# Mutating an antibody against ribosomal protein bS6

The surface that this antibody covered on small ribosomal subunit protein bS6, from Alphaproteobacteria, comprised several strands, their neighbouring loops and part of a helix. It mixed aromatic and aliphatic side chains with charged and polar ones.

Target sequence: MNKFEAVLLLSPDISSTLLKKEIDAFLGIISSNEGKIINEEDWGLRDLSYKIANHKKAFYQFFQIELIGSKIQVIKKSLSQNDKILRHLFVKVEDHQELPTKLQNEKK

Starting antibody Fv: VH: QVQLVQSGAEVKKPGASVKVSCKAFGYTFTDYYMHWVRQAPGQGLEWVGWINPASGYTNYAQKFQGRVTMTRDTSISTAYMELSRLRSDDTAVYYCARLLLGYLGLDIWGQGTMVTVSS VL: DIQMTQSPSSVSASVGDRVTIACRASESIDDNLNWYQQRPGKAPQLLIYAASNLHSGVPSRFSGSGSGTDFTLTINSLQPEDFATYYCQQVFSSRSTFGGGTKLEIK

Backbone model:
């Protein structure tokens, strides 16, 4: 089992309900490939430095997961077939980052 | 225009510390990880580490653990790298570079800061 | 850490030549490999990300290929401005590493 931090970039055009469904589908793909979901973090709607599929924004979703390394390619192939997922990133880590990973807005 | 502007050249004695700054312009500083990469004269690129400016979380190359500290000040969009207990083989140009998260590439680089550890 | 080995360490070629530079990872990095160009006295510039994708503004004579452990950078019609040092970088691990570099000299 290797530790990974994953980021999904999802279409900005989907509703919050559909966004939840897509996140749940991702978690299901990880679990069905014998992976573990350790934590997740919603990074919200953010600008893209380059357009992806003619979009200038995306919903960013962060995950801390554990996977058997050979499962990465199968998972990536499954994610690439989903047109709501603009991009997926997996980074191998020695230890998971302490959450939260984004600056929390503490304003009242 | 997106750019990274670093502090000026430094000359230090062995055993001292150096702190290099990197100020970001033209983008949201906290949205991109900042990497530090060094290059000794006539040598290749060597990755030093990165900081997530949003959280302050850092990750360092193993050889620099215990000697390097990366920090940031989000109010002035500035990242810092401090290297302590300097040796002559720390003489290098130190670059900051922004990570393009969607593609994991270093797309914008600072101009470099020459740090010379005197003989 | 994942070690990146570049070959050759230097190469001489003529304008118009096709040049191939190799990069090998000590373990599989899938397609998580970048290529950079560094001209003398300048900061590196991103050429290729994710093994084969050209960064914005990079001429089409540059191409990248490979997956797993073996990667190549190819320049199809070498131009005078292409003499530089080229670096690969793995970004599969959060502790990233660079190859040793390949210096391209124009005859």
């Amino acid at each position: 089992m290797n530790k990974f931090e994953a980021v999904l970039l999802l279409s900005p055009d989907i509703s919050s309900t559909l966004l939840k469904k897509e996140i749940d589908a991702f978690l299901g793909i990880i679990s069905s490939n014998e992976g573990k979901i350790i934590n997740e973090e919603d990074w919200g709607l953010r600008d893209l430095s380059y357009k992806i599929a003619n979009h200038k924004k995306a919903f960013y979703q962060f995950f801390q997961i554990e996977l058997i390394g050979s499962k990465i390619q199968v998972i990536k192939k499954s994610l690439s077939q989903n047109d709501k997922i603009l991009r997926h990133l997996f980074v191998k880590v020695e230890d998971h980052q302490e959450l939260p990973t984004k600056l929390q807005n503490e304003k009242k | 225009q997106v750019q990274l502007v670093q502090s000026g050249a430094e000359v230090k004695k062995p055993g001292a510390s150096v702190k290099v700054s990197c100020k970001a312009f033209g983008y949201t500083f906290t949205d991109y990880y900042m990497h530090w990469v060094r290059q000794a004269p006539g040598q290749g690129l060597e990755w030093v580490g990165w900081i997530n400016p949003a959280s302050g979380y850092t990750n360092y190359a193993q050889k620099f653990q215990g000697r390097v500290t990366m920090t940031r000040d989000t109010s002035i969009s500035t990242a810092y790298m401090e290297l302590s207990r300097l040796r002559s083989d720390d003489t290098a140009v130190y670059y900051c570079a922004r990570l393009l998260l969607g593609y994991l590439g270093l797309d914008i680089w600072g101009q470099g800061t020459m740090v010379t550890v005197s003989s | 850490d994942i070690q990146m080995t570049q070959s050759p360490s230097s190469v001489s070629a003529s304008v118009g030549d096709r040049v191939t530079i190799a990069c090998r990872a000590s373990e599989s990095i899938d397609d998580n490999l970048n290529w950079y160009q560094q001209r003398p006295g300048k900061a590196p510039q991103l050429l290729i990300y994710a093994a084969s994708n050209l960064h914005s503004g990079v001429p089409s004579r540059f191409s990248g290929s490979g997956s797993g452990t073996d990667f190549t950078l190819t320049i199809n019609s070498l131009q005078p401005e292409d003499f530089a040092t080229y670096y690969c970088q793995q970004v599969f691990s959060s502790r990233s590493t660079f190859g040793g570099g390949t210096k391209l000299e124009i005859k």

All structures and rankings here were computed, and no affinity was measured. Numbering runs sequentially along each chain. Antibody residues are marked VH or VL, and each mutant was built on the best design so far, called the working design.

## VL His55 to Phe and VL Phe92 to Asn

VL His55 hydrogen-bonded to target Tyr50 and lay against it. VL Phe92 touched target Phe4 and Lys92 and shared a backbone hydrogen bond with the lysine. The mutant ranked far lower and was dropped. It could not be placed reliably on the target, and either the lost histidine bond or the lost phenyl ring may have been responsible.

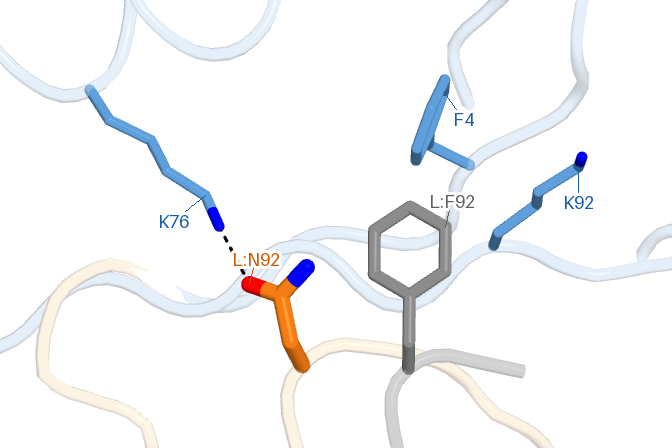
VL Phe92 to Asn is shown near target Phe4, Lys76 and Lys92, with the old side chain gray, the new one orange and target residues blue. These views use one predicted model apiece and draw its polar contacts as dashes; the text counts only contacts that most of the models share.

## VH Tyr103 to Gly

VH Tyr103, in CDR-H3, rested against target Tyr50, Ile52 and Arg87. Predicted binding was weaker with glycine, so tyrosine stayed. The glycine backbone hydrogen-bonded to target Tyr50, but VL His55 and VL Ser56 stopped packing there. The large ring probably supported its neighbours' contacts as well as making its own.

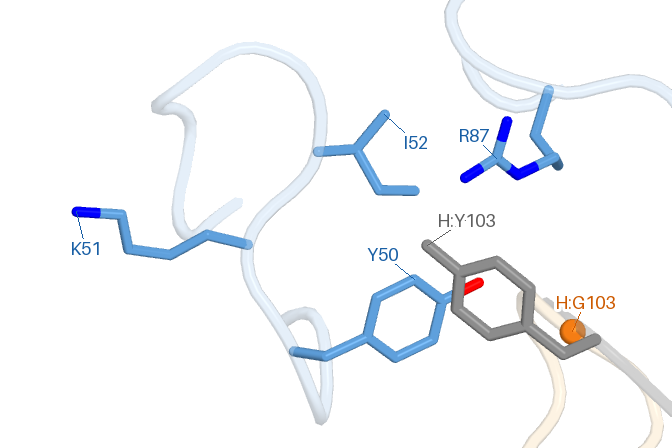
VH Tyr103 to Gly is shown beside target Tyr50, Ile52 and Arg87.

## VH Gly102 to Lys and VL Ser93 to Glu

The backbone of VH Gly102 hydrogen-bonded to target Arg87, while VL Ser93 grazed target Val91 and Lys92. The ranking was essentially unchanged, and neither mutation was kept. The lysine bonded to the backbone of target Leu48 and Tyr50, and the glutamate touched target Lys92. However, VH Tyr103 lost its packing against target Arg87, so gains and losses may have cancelled.

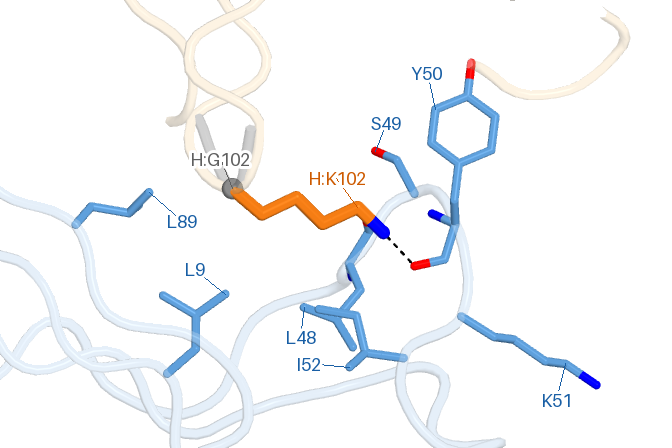
VH Gly102 to Lys is shown among target Leu48, Tyr50 and Ile52.

## VH Ala54 to Glu and VH Tyr57 to Phe

In CDR-H2, VH Ala54 touched target Lys102 and VH Tyr57 touched target Gln97. Predicted binding became much weaker, and the pair was rejected. No dependable model of the complex emerged to separate the effect of the added charge from that of the missing hydroxyl.

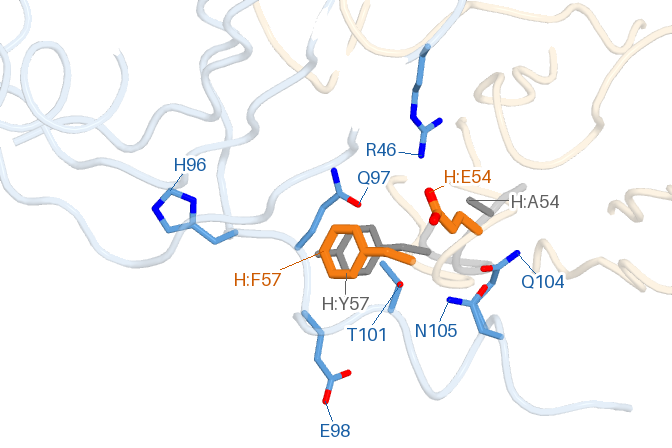
VH Ala54 to Glu and VH Tyr57 to Phe appear with target Arg46, Gln97 and Thr101.

## VH Asn52 to Tyr and VH Gly102 to Asn

VH Asn52 hydrogen-bonded to the backbone of target Thr101, and VH Gly102 used its own backbone to bond to target Arg87. This mutant ranked far below the working design and was discarded. Its position on the target was uncertain. Since VH position 102 had tolerated lysine, the bulky tyrosine was the likelier cause, though it was not tested alone.

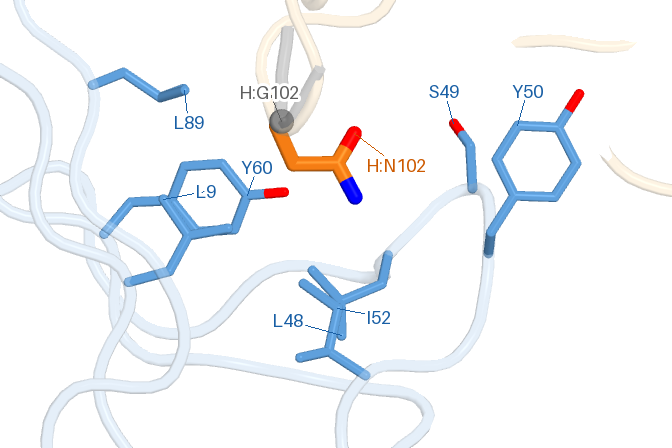
VH Gly102 to Asn is shown near target Leu48, Tyr50 and Ile52.

## VH Trp50 to Lys

VH Trp50 lay against target Gln97. Lysine ranked lower, so tryptophan was retained. The new side chain found no lasting contact, and VH Asn52 lost its bond to target Thr101. The broad, rigid indole probably helped seat CDR-H2 in a way that a flexible lysine could not.

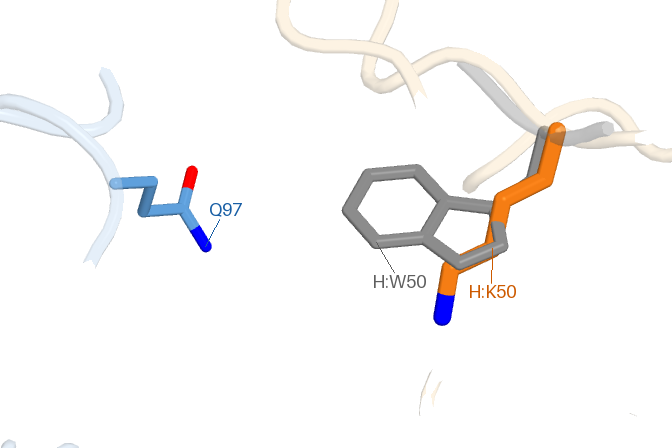
VH Trp50 to Lys is shown with target Gln97.

## VH Ser55 to Asp and VH Tyr57 to Gly

VH Ser55 lightly brushed target Gln97, Pro100 and Thr101, while VH Tyr57 leaned on the same glutamine. The pair gave much weaker predicted binding and was not kept. With no trustworthy arrangement of the complex, contacts could not explain the result.

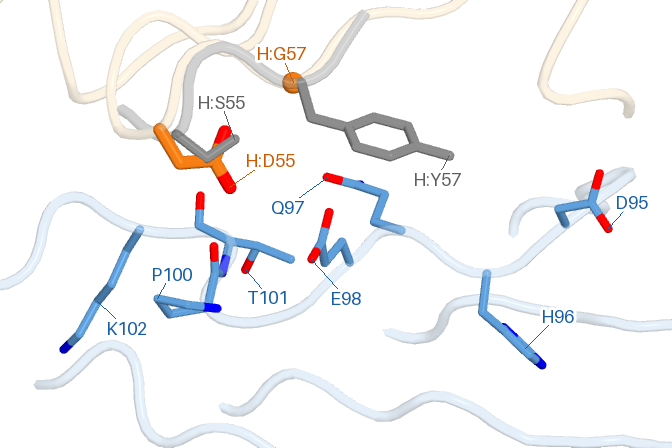
VH Ser55 to Asp and VH Tyr57 to Gly are overlaid on the earlier design's pose near target Gln97, Pro100 and Thr101.

## VH Tyr103 to Arg and VL Ser93 to Val

VH Tyr103 contacted target Tyr50, Ile52 and Arg87, whereas VL Ser93 only skimmed target Val91 and Lys92. The mutant ranked far lower, leaving the working design unchanged. Its binding mode was unresolved. An arginine near target Arg87 might have been repelled, but the valine could also have contributed.

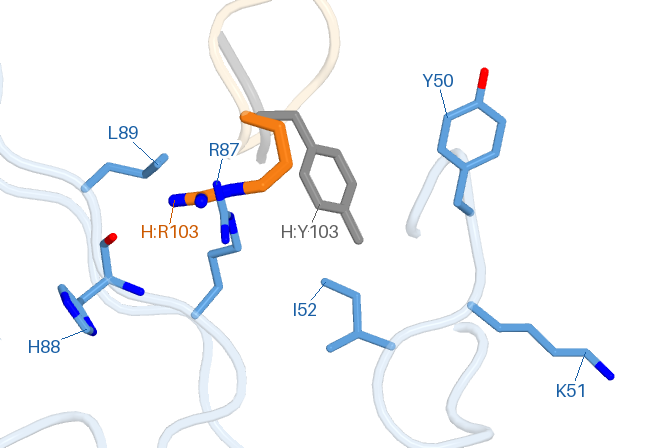
VH Tyr103 to Arg is overlaid on the earlier design's pose beside target Tyr50, Ile52 and Arg87.

## VL Asn32 to Gln

VL Asn32, in CDR-L1, scarcely reached Lys76 on the target helix. Predicted binding was stronger with glutamine, and this mutant became the working design. VL Gln32 hydrogen-bonded to target Lys76 and the backbone of target Phe90, and elsewhere VH Thr30 met target Leu103. One extra methylene apparently brought the same amide group within reach of its partners.

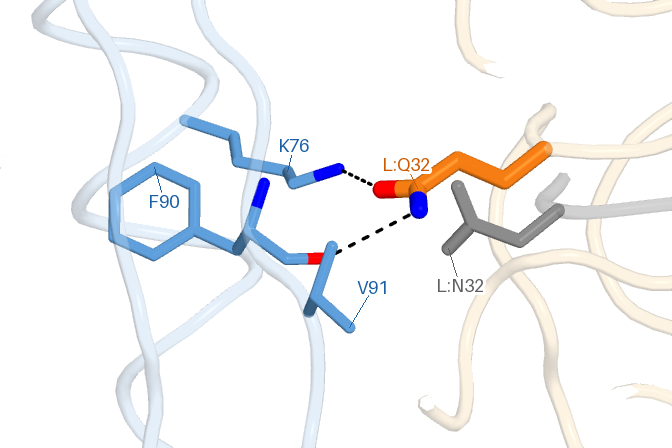
VL Asn32 to Gln is shown with target Lys76, Phe90 and Val91.

## VH Tyr57 to Gly and VH Gly105 to Ile

VH Tyr57 touched target Gln97, and VH Gly105 had no persistent contact. The mutant ranked higher, and both mutations were carried forward. VH Gly57 made no lasting contact, and VH Ile105 just reached target Tyr50. Elsewhere, VH Thr30 formed a backbone bond with target Gln104, VH Tyr33 met target Leu103, and VL Glu27 formed a salt bridge with target Lys92.

The benefit may thus have been indirect, and neither mutation could be credited alone. VH Tyr57 was evidently dispensable here, which cast suspicion on the acidic residues paired with its earlier replacements.

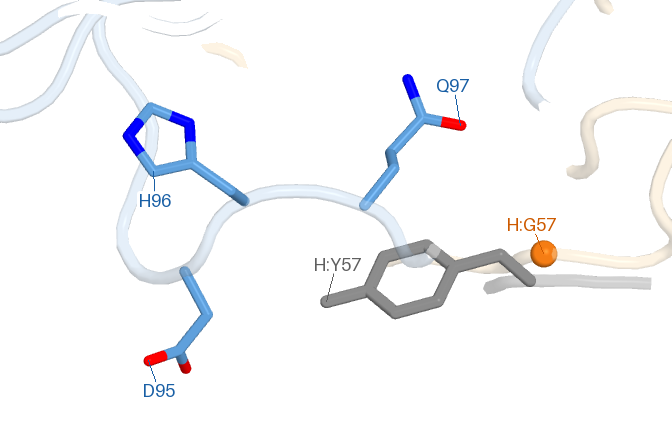
VH Tyr57 to Gly is shown near target Asp95, His96 and Gln97.

## VH Ala54 to Leu

VH Ala54 now sat against target Leu103. Leucine weakened predicted binding and was not adopted. It touched both target Lys102 and Leu103, but VH Thr30 lost its bond to target Gln104 and VH Tyr33 lost its packing against target Leu103. The added bulk probably displaced this target segment.

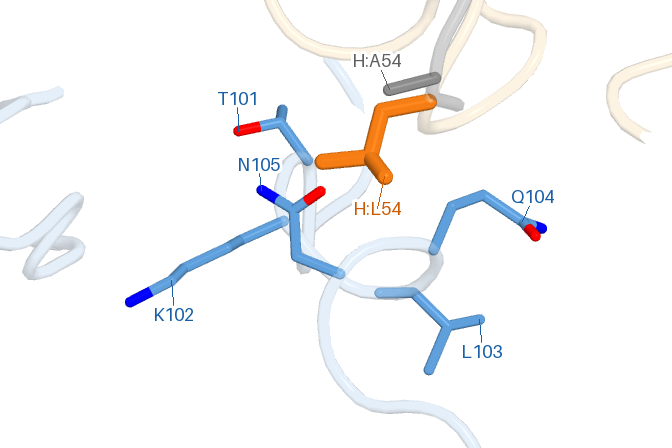
VH Ala54 to Leu is shown beside target Lys102, Leu103 and Gln104.

## VH Leu101 to Ser and VL Phe92 to Tyr

VH Leu101 lay against target Trp43, and VL Phe92 nestled among target Phe4, Ile72 and Lys92. The pair ranked much lower and was set aside. Serine only grazed target Tyr60 and Leu89. Tyrosine kept its packing and backbone bond with target Lys92 but lost the other two partners. Reduced hydrophobic contact at either or both sites was the likely cost.

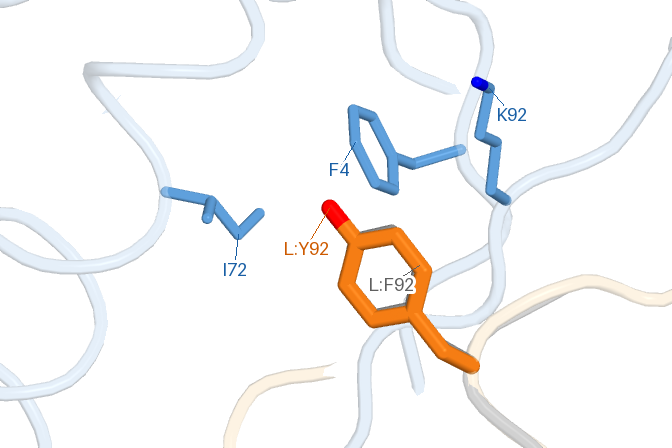
VL Phe92 to Tyr is shown with target Phe4, Ile72 and Lys92.

## VH Tyr103 to Gln and VL Ser94 to Gly

VH Tyr103 touched target Tyr50 and Ile52 and bonded to the former's backbone. VL Ser94 touched target Val93 and shared a backbone bond with target Lys92. Predicted binding was far weaker, so the working design stood. The complex could not be modelled with confidence, but lost aromatic packing and a more flexible CDR-L3 were both plausible causes.

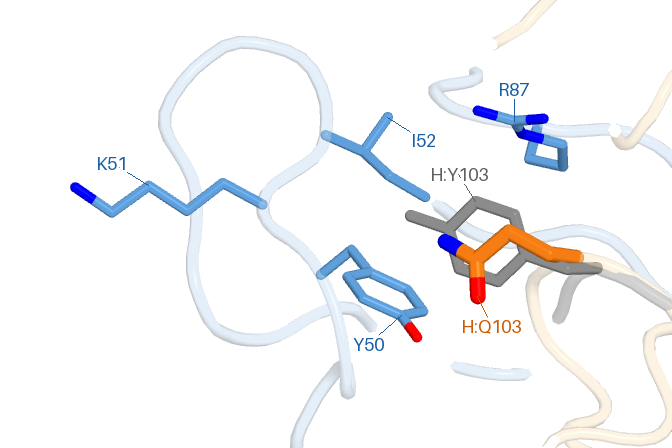
VH Tyr103 to Gln is shown near target Tyr50, Ile52 and Arg87.

## VH Tyr32 to Ala and VL Asp30 to Ile

VH Tyr32 hydrogen-bonded to target Ser49. VL Asp30 hydrogen-bonded to target Gln73 and formed a salt bridge with target Lys76. The mutant ranked higher and became the working design.

VL Ile30 lay against both helix residues, presumably along their methylene groups. VH Ala32 only brushed target Lys102, but the backbones of VH Thr30 and VH Asp31 gained bonds to that lysine, while the bond to target Gln104 disappeared. Better helix packing, a resettled CDR-H1 or both may have outweighed the polar contacts given up.

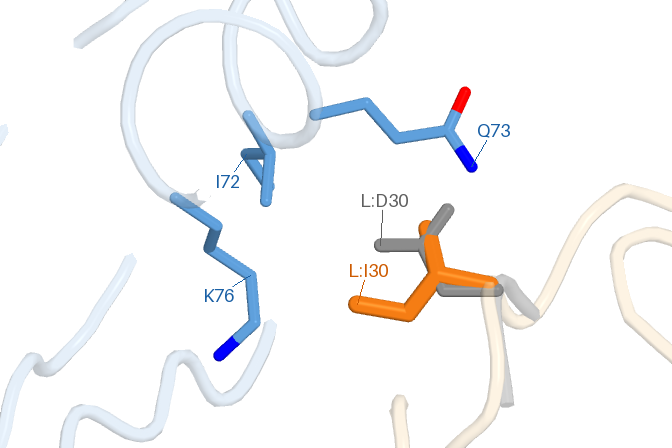
VL Asp30 to Ile is shown beside target Ile72, Gln73 and Lys76.

## VH Asn59 to Asp and VH Asp107 to Tyr

VH Asn59 hydrogen-bonded to target Glu94, and VH Asp107 both touched and hydrogen-bonded to target Tyr50. A much lower ranking ruled out this pair. Neither new residue held a contact, and the antibody shifted, forming some new interactions but losing the backbone bonds to target Lys102. Repulsion from target Glu94 or crowding at target Tyr50 could have driven the shift.

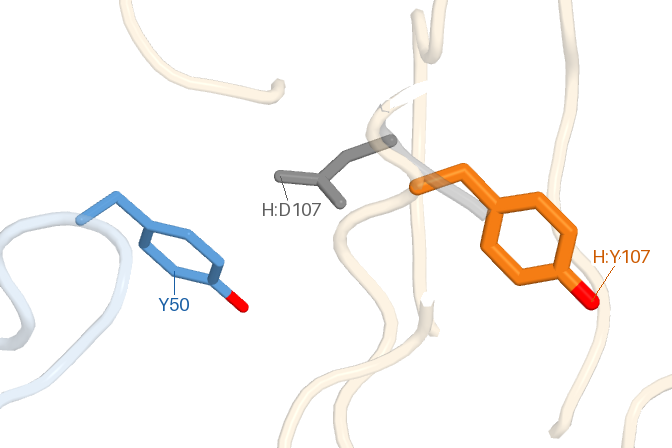
VH Asp107 to Tyr is shown with target Tyr50.

## VH Leu104 to Phe and VL Phe92 to Pro

VH Leu104 covered target Leu89 and Val91. VL Phe92 contacted target Phe4 and Ile72 and shared its backbone bond with target Lys92. Predicted binding weakened sharply, and the mutant was rejected. No reliable placement was found. Proline lacks both an aromatic ring and a backbone NH, and phenylalanine may have been too bulky for the leucine's site.

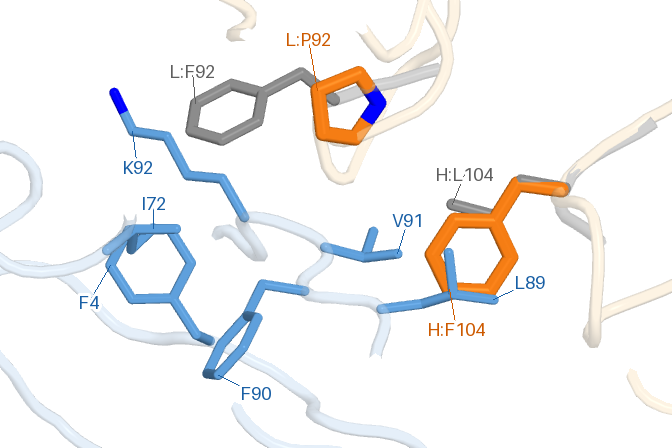
VL Phe92 to Pro and VH Leu104 to Phe are overlaid on the earlier design's pose near target Phe4, Leu89, Val91 and Lys92.

## The resulting design

The best design combined VL Asn32 to Gln, VH Tyr57 to Gly, VH Gly105 to Ile, VH Tyr32 to Ala and VL Asp30 to Ile. It ranked far higher than the start, and its interface was predicted with confidence.

Final sequence: VH: QVQLVQSGAEVKKPGASVKVSCKAFGYTFTDAYMHWVRQAPGQGLEWVGWINPASGGTNYAQKFQGRVTMTRDTSISTAYMELSRLRSDDTAVYYCARLLLGYLILDIWGQGTMVTVSS VL: DIQMTQSPSSVSASVGDRVTIACRASESIIDQLNWYQQRPGKAPQLLIYAASNLHSGVPSRFSGSGSGTDFTLTINSLQPEDFATYYCQQVFSSRSTFGGGTKLEIK

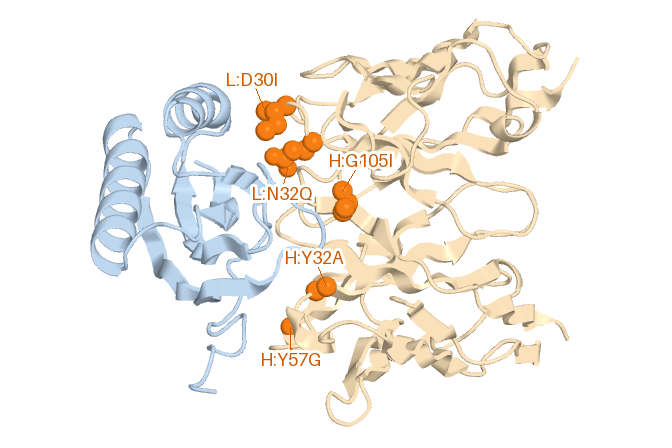
The whole final complex is shown with the target pale blue, the antibody pale orange and side chains that differ from the start as orange spheres.

## What the predictions favored

The predictions favored a hydrophobic CDR-H3, with VH Leu101 on target Trp43, VH Leu104 on target Leu89 and Val91, and an aromatic VH Tyr103 on target Tyr50 and Ile52. VH Leu100, VH Ile105, VH Asp107 and VL His55 also surrounded target Tyr50.

In the light chain, they favored a nonpolar ring at VL position 92 and backbone bonds from VL Phe92 and VL Ser94 to target Lys92. VL position 32 suited an amide long enough to reach the backbone of target Phe90, and VL position 30 accepted an aliphatic side chain against the helix. Along the target's C-terminal loop, they favored the broad VH Trp50, the hydrogen-bonding VH Asn52 and the small VH Ala54.

Single mutations argued against removing the rings of VH Tyr103 and VH Trp50 or enlarging VH Ala54. Paired mutations suggested, less firmly, avoiding new acidic residues in CDR-H2 and replacements for VL Phe92.